Interviewer: The target is a winged helix-turn-helix domain-containing protein from Sphingomonas.

Target sequence: MTLGDLRIDPVERRVEREGRAIALLPREYALLLHLARSAGRSIAREELLAAVWGLRFDPGTNVVEVHVSRLRAKLDRGFAAPMLVTDKGRGYRLIARADPQP

Starting nanobody, numbered sequentially along the chain: QVQLQESGGGLVQPGGSLTLSCAASGYTSDISATGWFRQAPGKENEGVAAIKRRSGRTTYADSVKGRFTISRDNAKDTVYLRMNSLKPEDTAIYYCASIVIYPDGPDDDVYWGQGTQVTVSS

Predicted complex (target, then binder):
């Protein structure tokens, strides 16, 4: 799977951005994969709880927010443009745009 | 590293009551919340109630509000679900699940019990 400069290999569970390997823990990988399959769409916190954790109601924890923060730190740090966006009051979105060429 | 065991299921008549227990063992100090979920035949797993370990704040599905009460005893690492005014629609396997948030621990952050059957039938 390719989304701009992001490469996801679901067989090897390998993630690269601009050719740099991004090491993700399994739950972080599952979160990225769900967002990537819906790239460009804002995904509500409740959908992420259900899809990534199998929790079909809100237990009142910050488990989604913690994992989004960890994923964003690994995915976007050191790159010119962020790919993981918070849509305030709506959810999270993965932007599939390629970075401009230098 | 959390093990959960449910108990308290059984057969009751409509309008009856049951109390389910979820006993946790292992590294229970990192549990953030524990919830009850249920799965009826031919239906998807659905959340019933949850309680935060530290604050005791509770959440309920609309279908059980006013009939079910979740509570905890942190000294015993046990969470309870008191079910009153039971209806045939409440028939399901009931599972507890604990949510743990590790800074650098293993990736598994939801632990499930084996389930206990509740049957509401005349």
């Amino acid at each position: 799977m390719t989304l701009g400069d992001l490469r996801i290999d679901p067989v090897e569970r390998r993630v690269e951005r601009e050719g740099r390997a991004i090491a993700l823990l399994p739950r972080e990988y599952a979160l990225l994969l769900h967002l990537a399959r819906s790239a460009g769409r804002s995904i509500a916190r409740e959908e992420l709880l259900a899809a990534v954790w199998g929790l079909r109601f809100d237990p009142g924890t910050n488990v989604v927010e913690v994992h989004v923060s960890r994923l964003r730190a690994k995915l976007d740090r050191g790159f010119a443009a962020p790919m993981l966006v918070t849509d305030k009051g709506r959810g999270y979105r993965l932007i599939a745009r390629a970075d401009p060429q230098p | 590293q959390v093990q959960l065991q449910e108990s308290g299921g059984g057969l009751v008549q409509p309008g009856g009551s049951l109390t389910l227990s979820c006993a946790a063992s292992g590294y229970t100090s990192d549990i953030s919340a524990t919830g009850w979920f249920r799965q009826a035949p031919g239906k998807e797993n659905e959340g019933v109630a949850a309680i935060k370990r530290r604050s005791g704040r509770t959440t309920y599905a609309d279908s059980v509000k006013g009939r079910f009460t979740i509570s905890r005893d942190n000294a015993k690492d046990t969470v309870y679900l008191r079910m009153n005014s039971l209806k045939p629609e409440d028939t399901a396997i009931y599972y507890c699940a604990s949510i743990v948030i590790y800074p650098d621990g293993p990736d598994d952050d939801v632990y499930w019990g084996q389930g206990t059957q509740v049957t509401v039938s005349s």

Designer: Every structure and every effect on binding discussed here is a computed prediction, with none measured.

Interviewer: The first round pairs A50Y with T59W in the nanobody's CDR2. What happens?

Designer: The modelled interface deteriorates sharply. Both original side chains rest on the target's F57, and A50 also touches its P59. With two large aromatics in their place, the complex has no reliable predicted arrangement. Crowding against that target loop is plausible, though neither swap can be blamed alone.

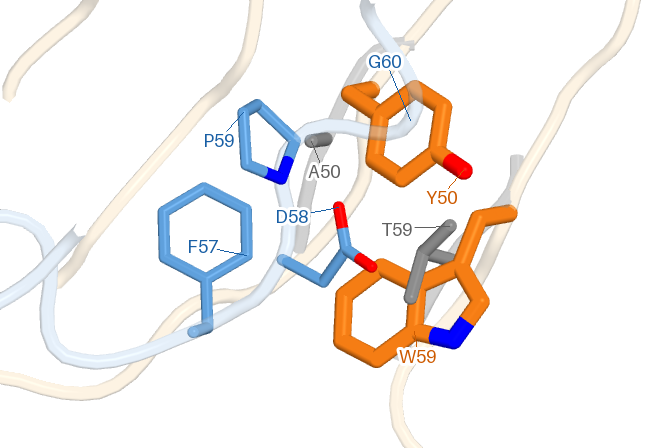
A50Y and T59W beside target residues F57 to G60, with old side chains in gray, new ones in orange and the target's residues in blue. Each close-up shows one of several predicted models, with close polar atoms joined by dashes; the text goes by what most predictions agree on, which may be fewer bonds.

Interviewer: What does S32D do in CDR1?

Designer: Predicted affinity increases. Serine only grazes the target's T61, whereas aspartate lies against it and hydrogen-bonds to both T61 and the backbone of N62. A carboxylate is a good acceptor for such loop donors, which probably outweighs the packing lost at binder positions 50 and 110. S32D enters the working design.

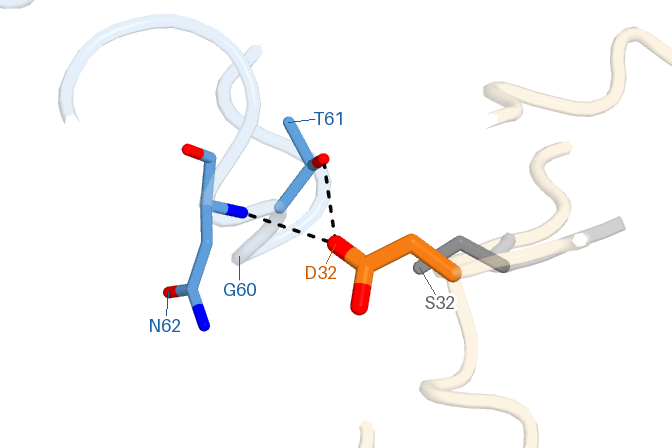
S32D with target residues G60, T61 and N62.

Interviewer: And D109Y, in CDR3?

Designer: The nanobody is much less likely to bind, by the model. D109 forms a salt bridge with the target's R27 and hydrogen bonds with its W53 and H67. Tyrosine merely brushes R27. Neighboring binder aspartates pick up contacts, but apparently cannot replace a compact, charged group among these donors.

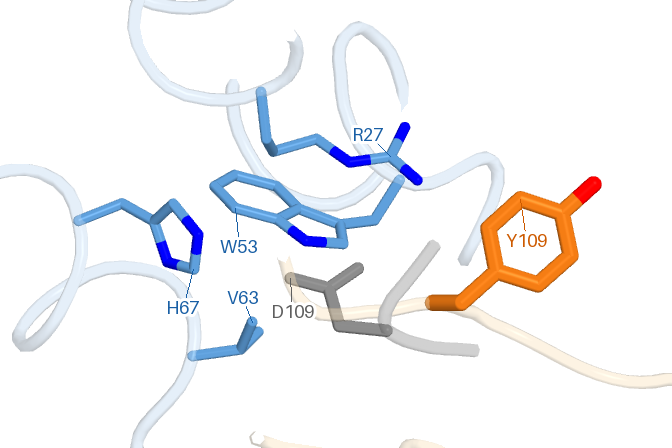
D109Y with target residues R27, W53, V63 and H67.

Interviewer: How about V100Y with G105F, also in CDR3?

Designer: The pair is predicted to be deleterious. Tyrosine skims the target's V63 just as valine does, and phenylalanine loses glycine's faint contact with its L25. Meanwhile the binder's D32 loses its hydrogen bonds and I99 leaves the target's V63. The extra bulk may shift the loop without offering anything in return.

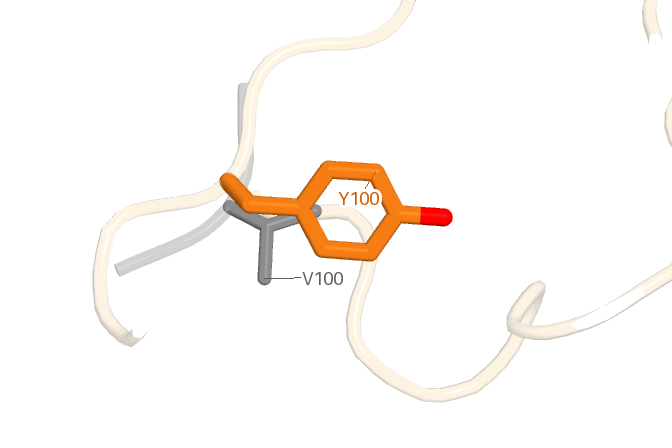
V100Y, with no target residue near enough to be drawn.

Interviewer: Staying in that loop, what comes of I101R and Y102F?

Designer: Predicted affinity decreases. I101 sits against the target's N62, V63 and V66, and the backbone of Y102 hydrogen-bonds to its R70. Neither replacement holds a steady contact, and the binder's D32 again loses its bonds. Arginine seems poorly suited to two valines, but its effect cannot be separated from that of Y102F.

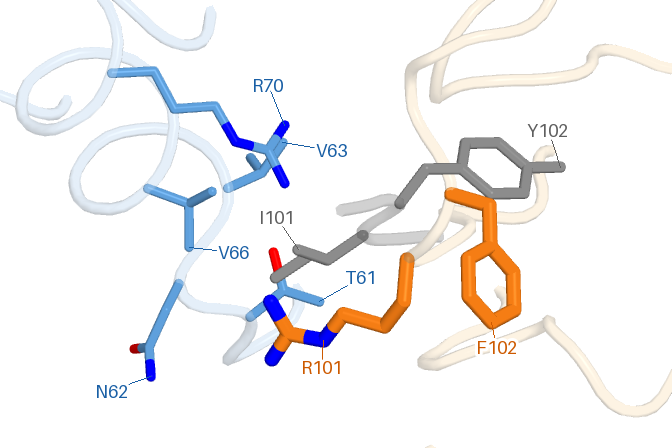
I101R and Y102F with target residues including N62, V63, V66 and R70.

Interviewer: What about I99S, on its own in CDR3?

Designer: The modelled interface deteriorates badly. I99 nestles among the target's L55, P59, T61 and V63, and with serine the model finds no dependable binding position. A small polar side chain presumably leaves this largely hydrophobic patch unfilled.

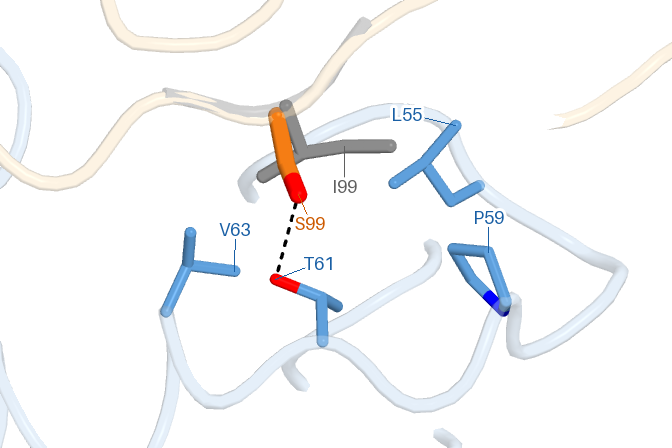
I99S with target residues L55, P59, T61 and V63.

Interviewer: The next round combines A50S and D109T. Where does that lead?

Designer: To a design less likely to bind, by the model. Serine touches the target's P59 as alanine does. Threonine keeps a hydrogen bond to the target's W53 and reaches V63, but gives up the R27 salt bridge and the H67 bond. The missing charge is a reasonable suspect, although serine may contribute.

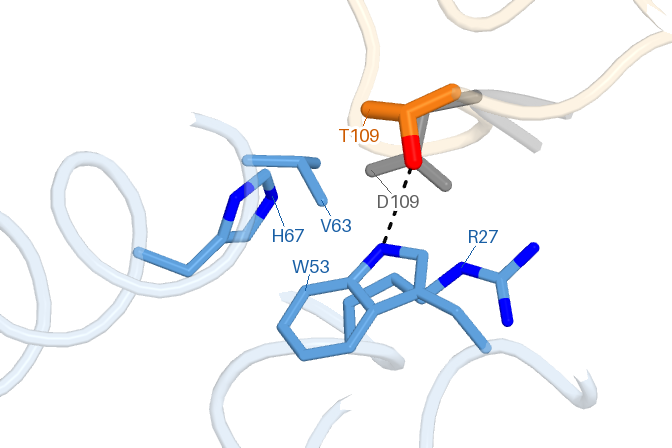
D109T with target residues R27, W53, V63 and H67.

Interviewer: And I101E together with D109Q?

Designer: Predicted affinity decreases steeply. Glutamate hydrogen-bonds to the target's T61 and N62 backbone but abandons V63 and V66, while the binder's D32 loses its own bond to that backbone. Glutamine rests on the target's H67 with none of aspartate's polar links. The new bonds seem a poor trade for hydrophobic cover and a salt bridge.

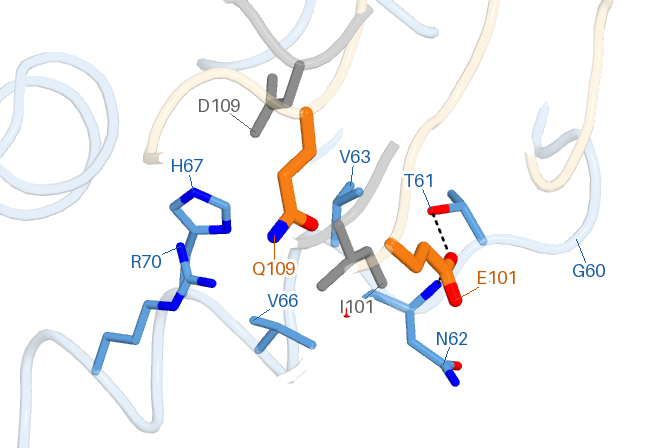
I101E and D109Q with target residues including T61, N62, V63, V66 and H67.

Interviewer: What do the CDR3 swaps I99F and V110W give?

Designer: Together they are predicted to be strongly deleterious. Both original residues lean on the target's L55, with I99 also covering P59, T61 and V63. The aromatic version yields no trustworthy complex. Being hydrophobic is apparently not enough, and one or both rings may be too big.

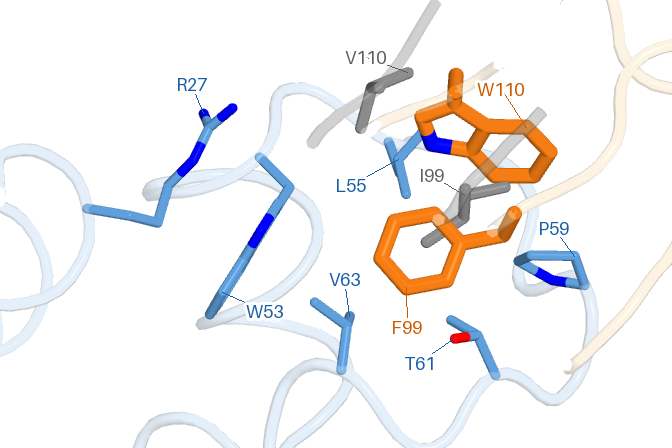
I99F and V110W with target residues including W53, L55, P59 and V63.

Interviewer: How does T59R in CDR2 fare alongside Y102Q in CDR3?

Designer: The modelled interface improves. Position 59 moves from the target's F57 to its D58, where arginine lies along the residue and hydrogen-bonds to its backbone, putting positive charge near an acid. Glutamine preserves the backbone bond to the target's R70, which needs no aromatic ring. The binder's D108 switches its salt bridge from the target's R27 to R70, and D109 loses its bond to W53. Both swaps join the working design and share the credit.

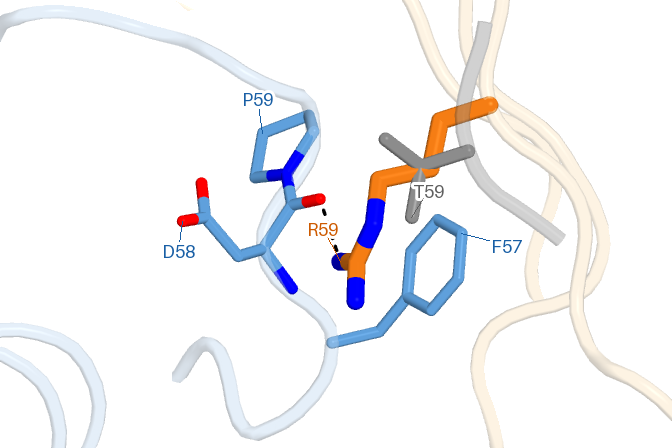
T59R with target residues F57, D58 and P59.

Interviewer: From there, what follows from R59H and D109E?

Designer: Predicted affinity decreases. Histidine touches the target's P59 and G60 but lets go of D58. Glutamate keeps the R27 salt bridge and adds contacts with the target's V63 and H67, yet the binder's D108 loses H67 and R70. Either the shorter reach at 59 or the longer acid at 109 could be responsible.

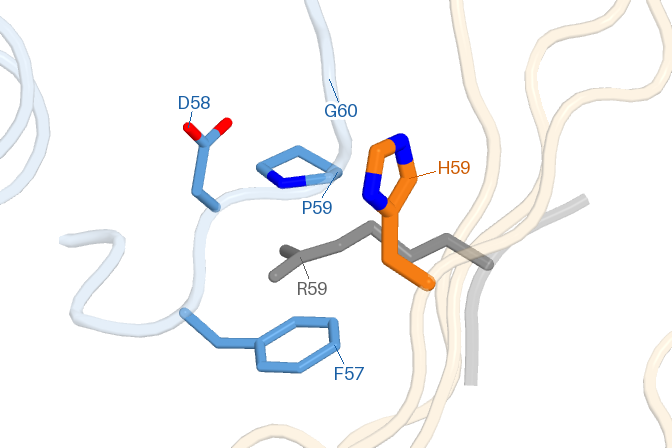
R59H with target residues F57 to G60.

Interviewer: What about A50G and R57K, both in CDR2?

Designer: This version is more likely to bind, by the model. Glycine has only a light touch on the target's F57 and P59, and neither arginine nor lysine at binder position 57 engages the target steadily. The gains lie nearby: the binder's A33 settles on the target's P59 and T61, and its I51 forms a backbone-to-backbone hydrogen bond with P59. Removing a methyl may let the target loop come closer. Both swaps are carried forward.

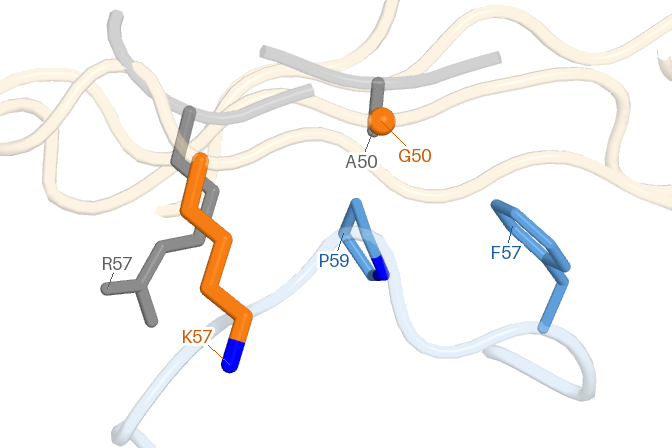
A50G and R57K with target residues F57 and P59.

Interviewer: Then G50S alone?

Designer: The swap is predicted to be deleterious. Serine presses on the target's P59 and hydrogen-bonds to its backbone, but the binder's A33 loses its packing and D32 its bond to the target's N62. This suggests that empty space at position 50 is worth more than a direct contact.

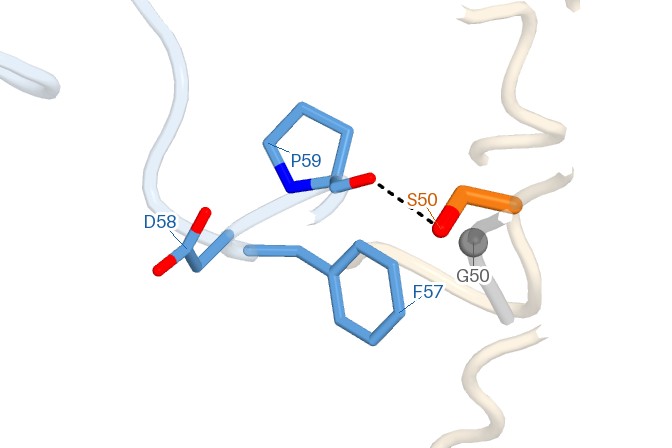
G50S with target residues F57, D58 and P59.

Interviewer: And G50R with V110T?

Designer: The modelled interface deteriorates markedly. Arginine contacts the target's F57 and P59, bonding to the latter's backbone, while the binder's D32 loses both hydrogen bonds and A33 slips off P59. Threonine, though shaped like valine, leaves the target's L55 and scarcely reaches W53. Bulk at 50 and polarity at 110 could both hurt.

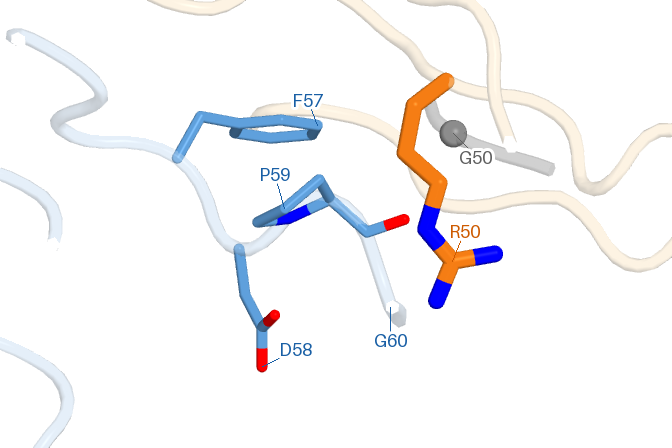
G50R with target residues F57 to G60.

Interviewer: What is the effect of P106T in CDR3?

Designer: It is predicted to be neutral. Proline and threonine each just graze the target's L25, so this position seems to contribute little. The working design keeps proline.

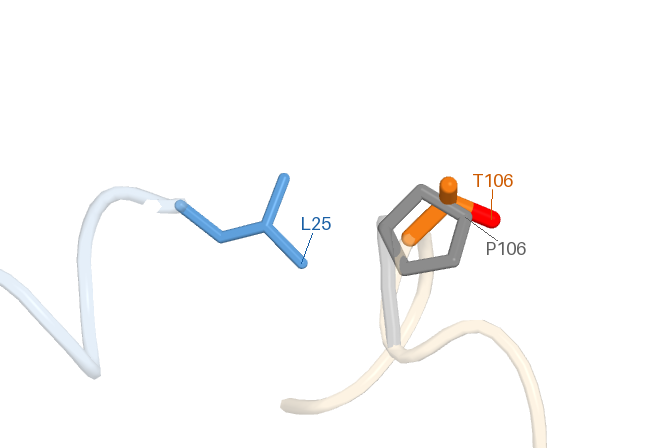
P106T with target residue L25.

Interviewer: How do I51L in CDR2 and I99E in CDR3 turn out?

Designer: Predicted affinity decreases by a wide margin. Leucine retains the backbone bond to the target's P59. Glutamate still touches the target's L55 and T61 but loses P59 and V63, and the binder's P103 loses its backbone bond to R70. A charge on the hydrophobic patch is the likelier culprit, consistent with I99S, though I51L is not tested separately.

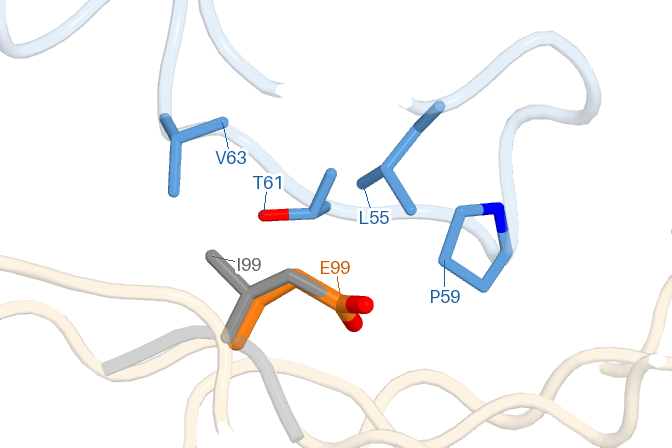
I99E with target residues L55, P59, T61 and V63.

Interviewer: What does V110W do by itself?

Designer: It makes the nanobody far less likely to bind, by the model. Valine fits against the target's W53 and L55. Tryptophan shifts to L55 and P59, the binder's I99 loses both of those partners, and framework residue W112 loses L55. The large ring appears to displace its own neighbors.

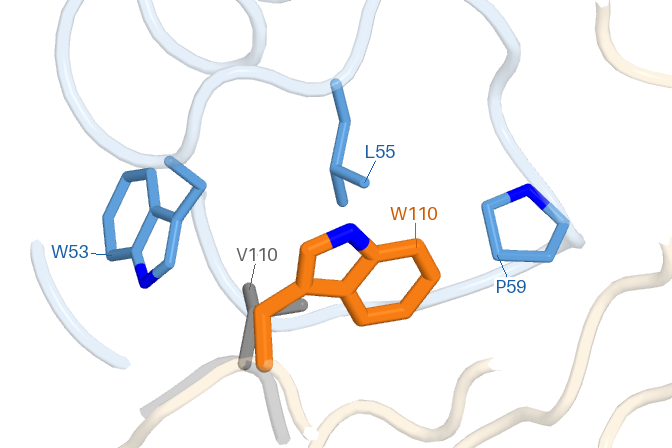
V110W with target residues W53, L55 and P59.

Interviewer: And D32R, back in CDR1?

Designer: The swap is predicted to be highly deleterious. Aspartate's hydrogen bonds to the target's T61 and N62 backbone vanish, leaving arginine a glancing contact with N62. The binder's K52 gains a hold on the target's G60 without making up the loss. Like the serine comparison, this points to a site that wants a carboxylate acceptor.

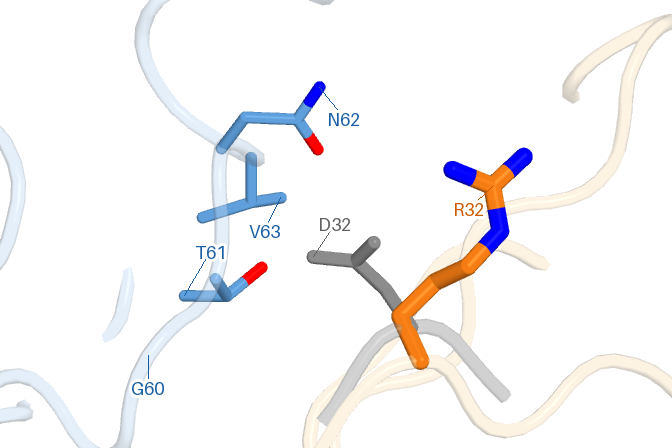
D32R with target residues G60 to V63.

Interviewer: Which design comes out best overall?

Designer: The one carrying S32D, A50G, R57K, T59R and Y102Q. Its modelled interface is confident and greatly improved over the start, with the binder's R59 forming a salt bridge to the target's D58.

Final sequence: QVQLQESGGGLVQPGGSLTLSCAASGYTSDIDATGWFRQAPGKENEGVAGIKRRSGKTRYADSVKGRFTISRDNAKDTVYLRMNSLKPEDTAIYYCASIVIQPDGPDDDVYWGQGTQVTVSS

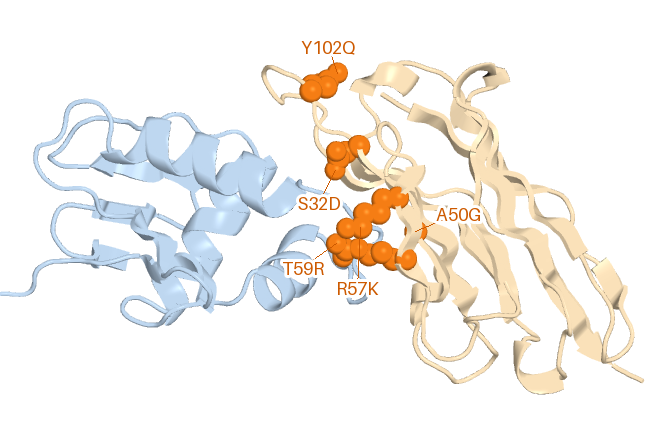
The whole final complex, with the target in pale blue, the binder in pale orange and side chains that differ from the start as orange spheres.

Interviewer: So what does this target want from a binder?

Designer: The predictions favor medium-sized, branched hydrophobic residues at the center: binder I99 on the target's L55, P59, T61 and V63, V110 on W53 and L55, and, less firmly established, I101 on V63 and V66. Framework residues F37 and W112 add cover over the target's L55.

Along the target's loop, they favor aspartate at binder position 32 for T61 and N62, and glycine at 50, apparently so that the binder's A33 and I51 backbone can approach the target's P59. Arginine at binder position 59 suits the target's D58, though that evidence comes from paired swaps. Binder D109 and D108 answer the target's R27 and R70, and the binder's backbone at 102 and 103 also holds R70.

The predictions argue against polar residues at binder position 99, tryptophan at 110, added bulk at 50, positive charge at 32 and replacing aspartate at 109. A swap that gains contacts of its own can still lower predicted affinity when its neighbors lose theirs.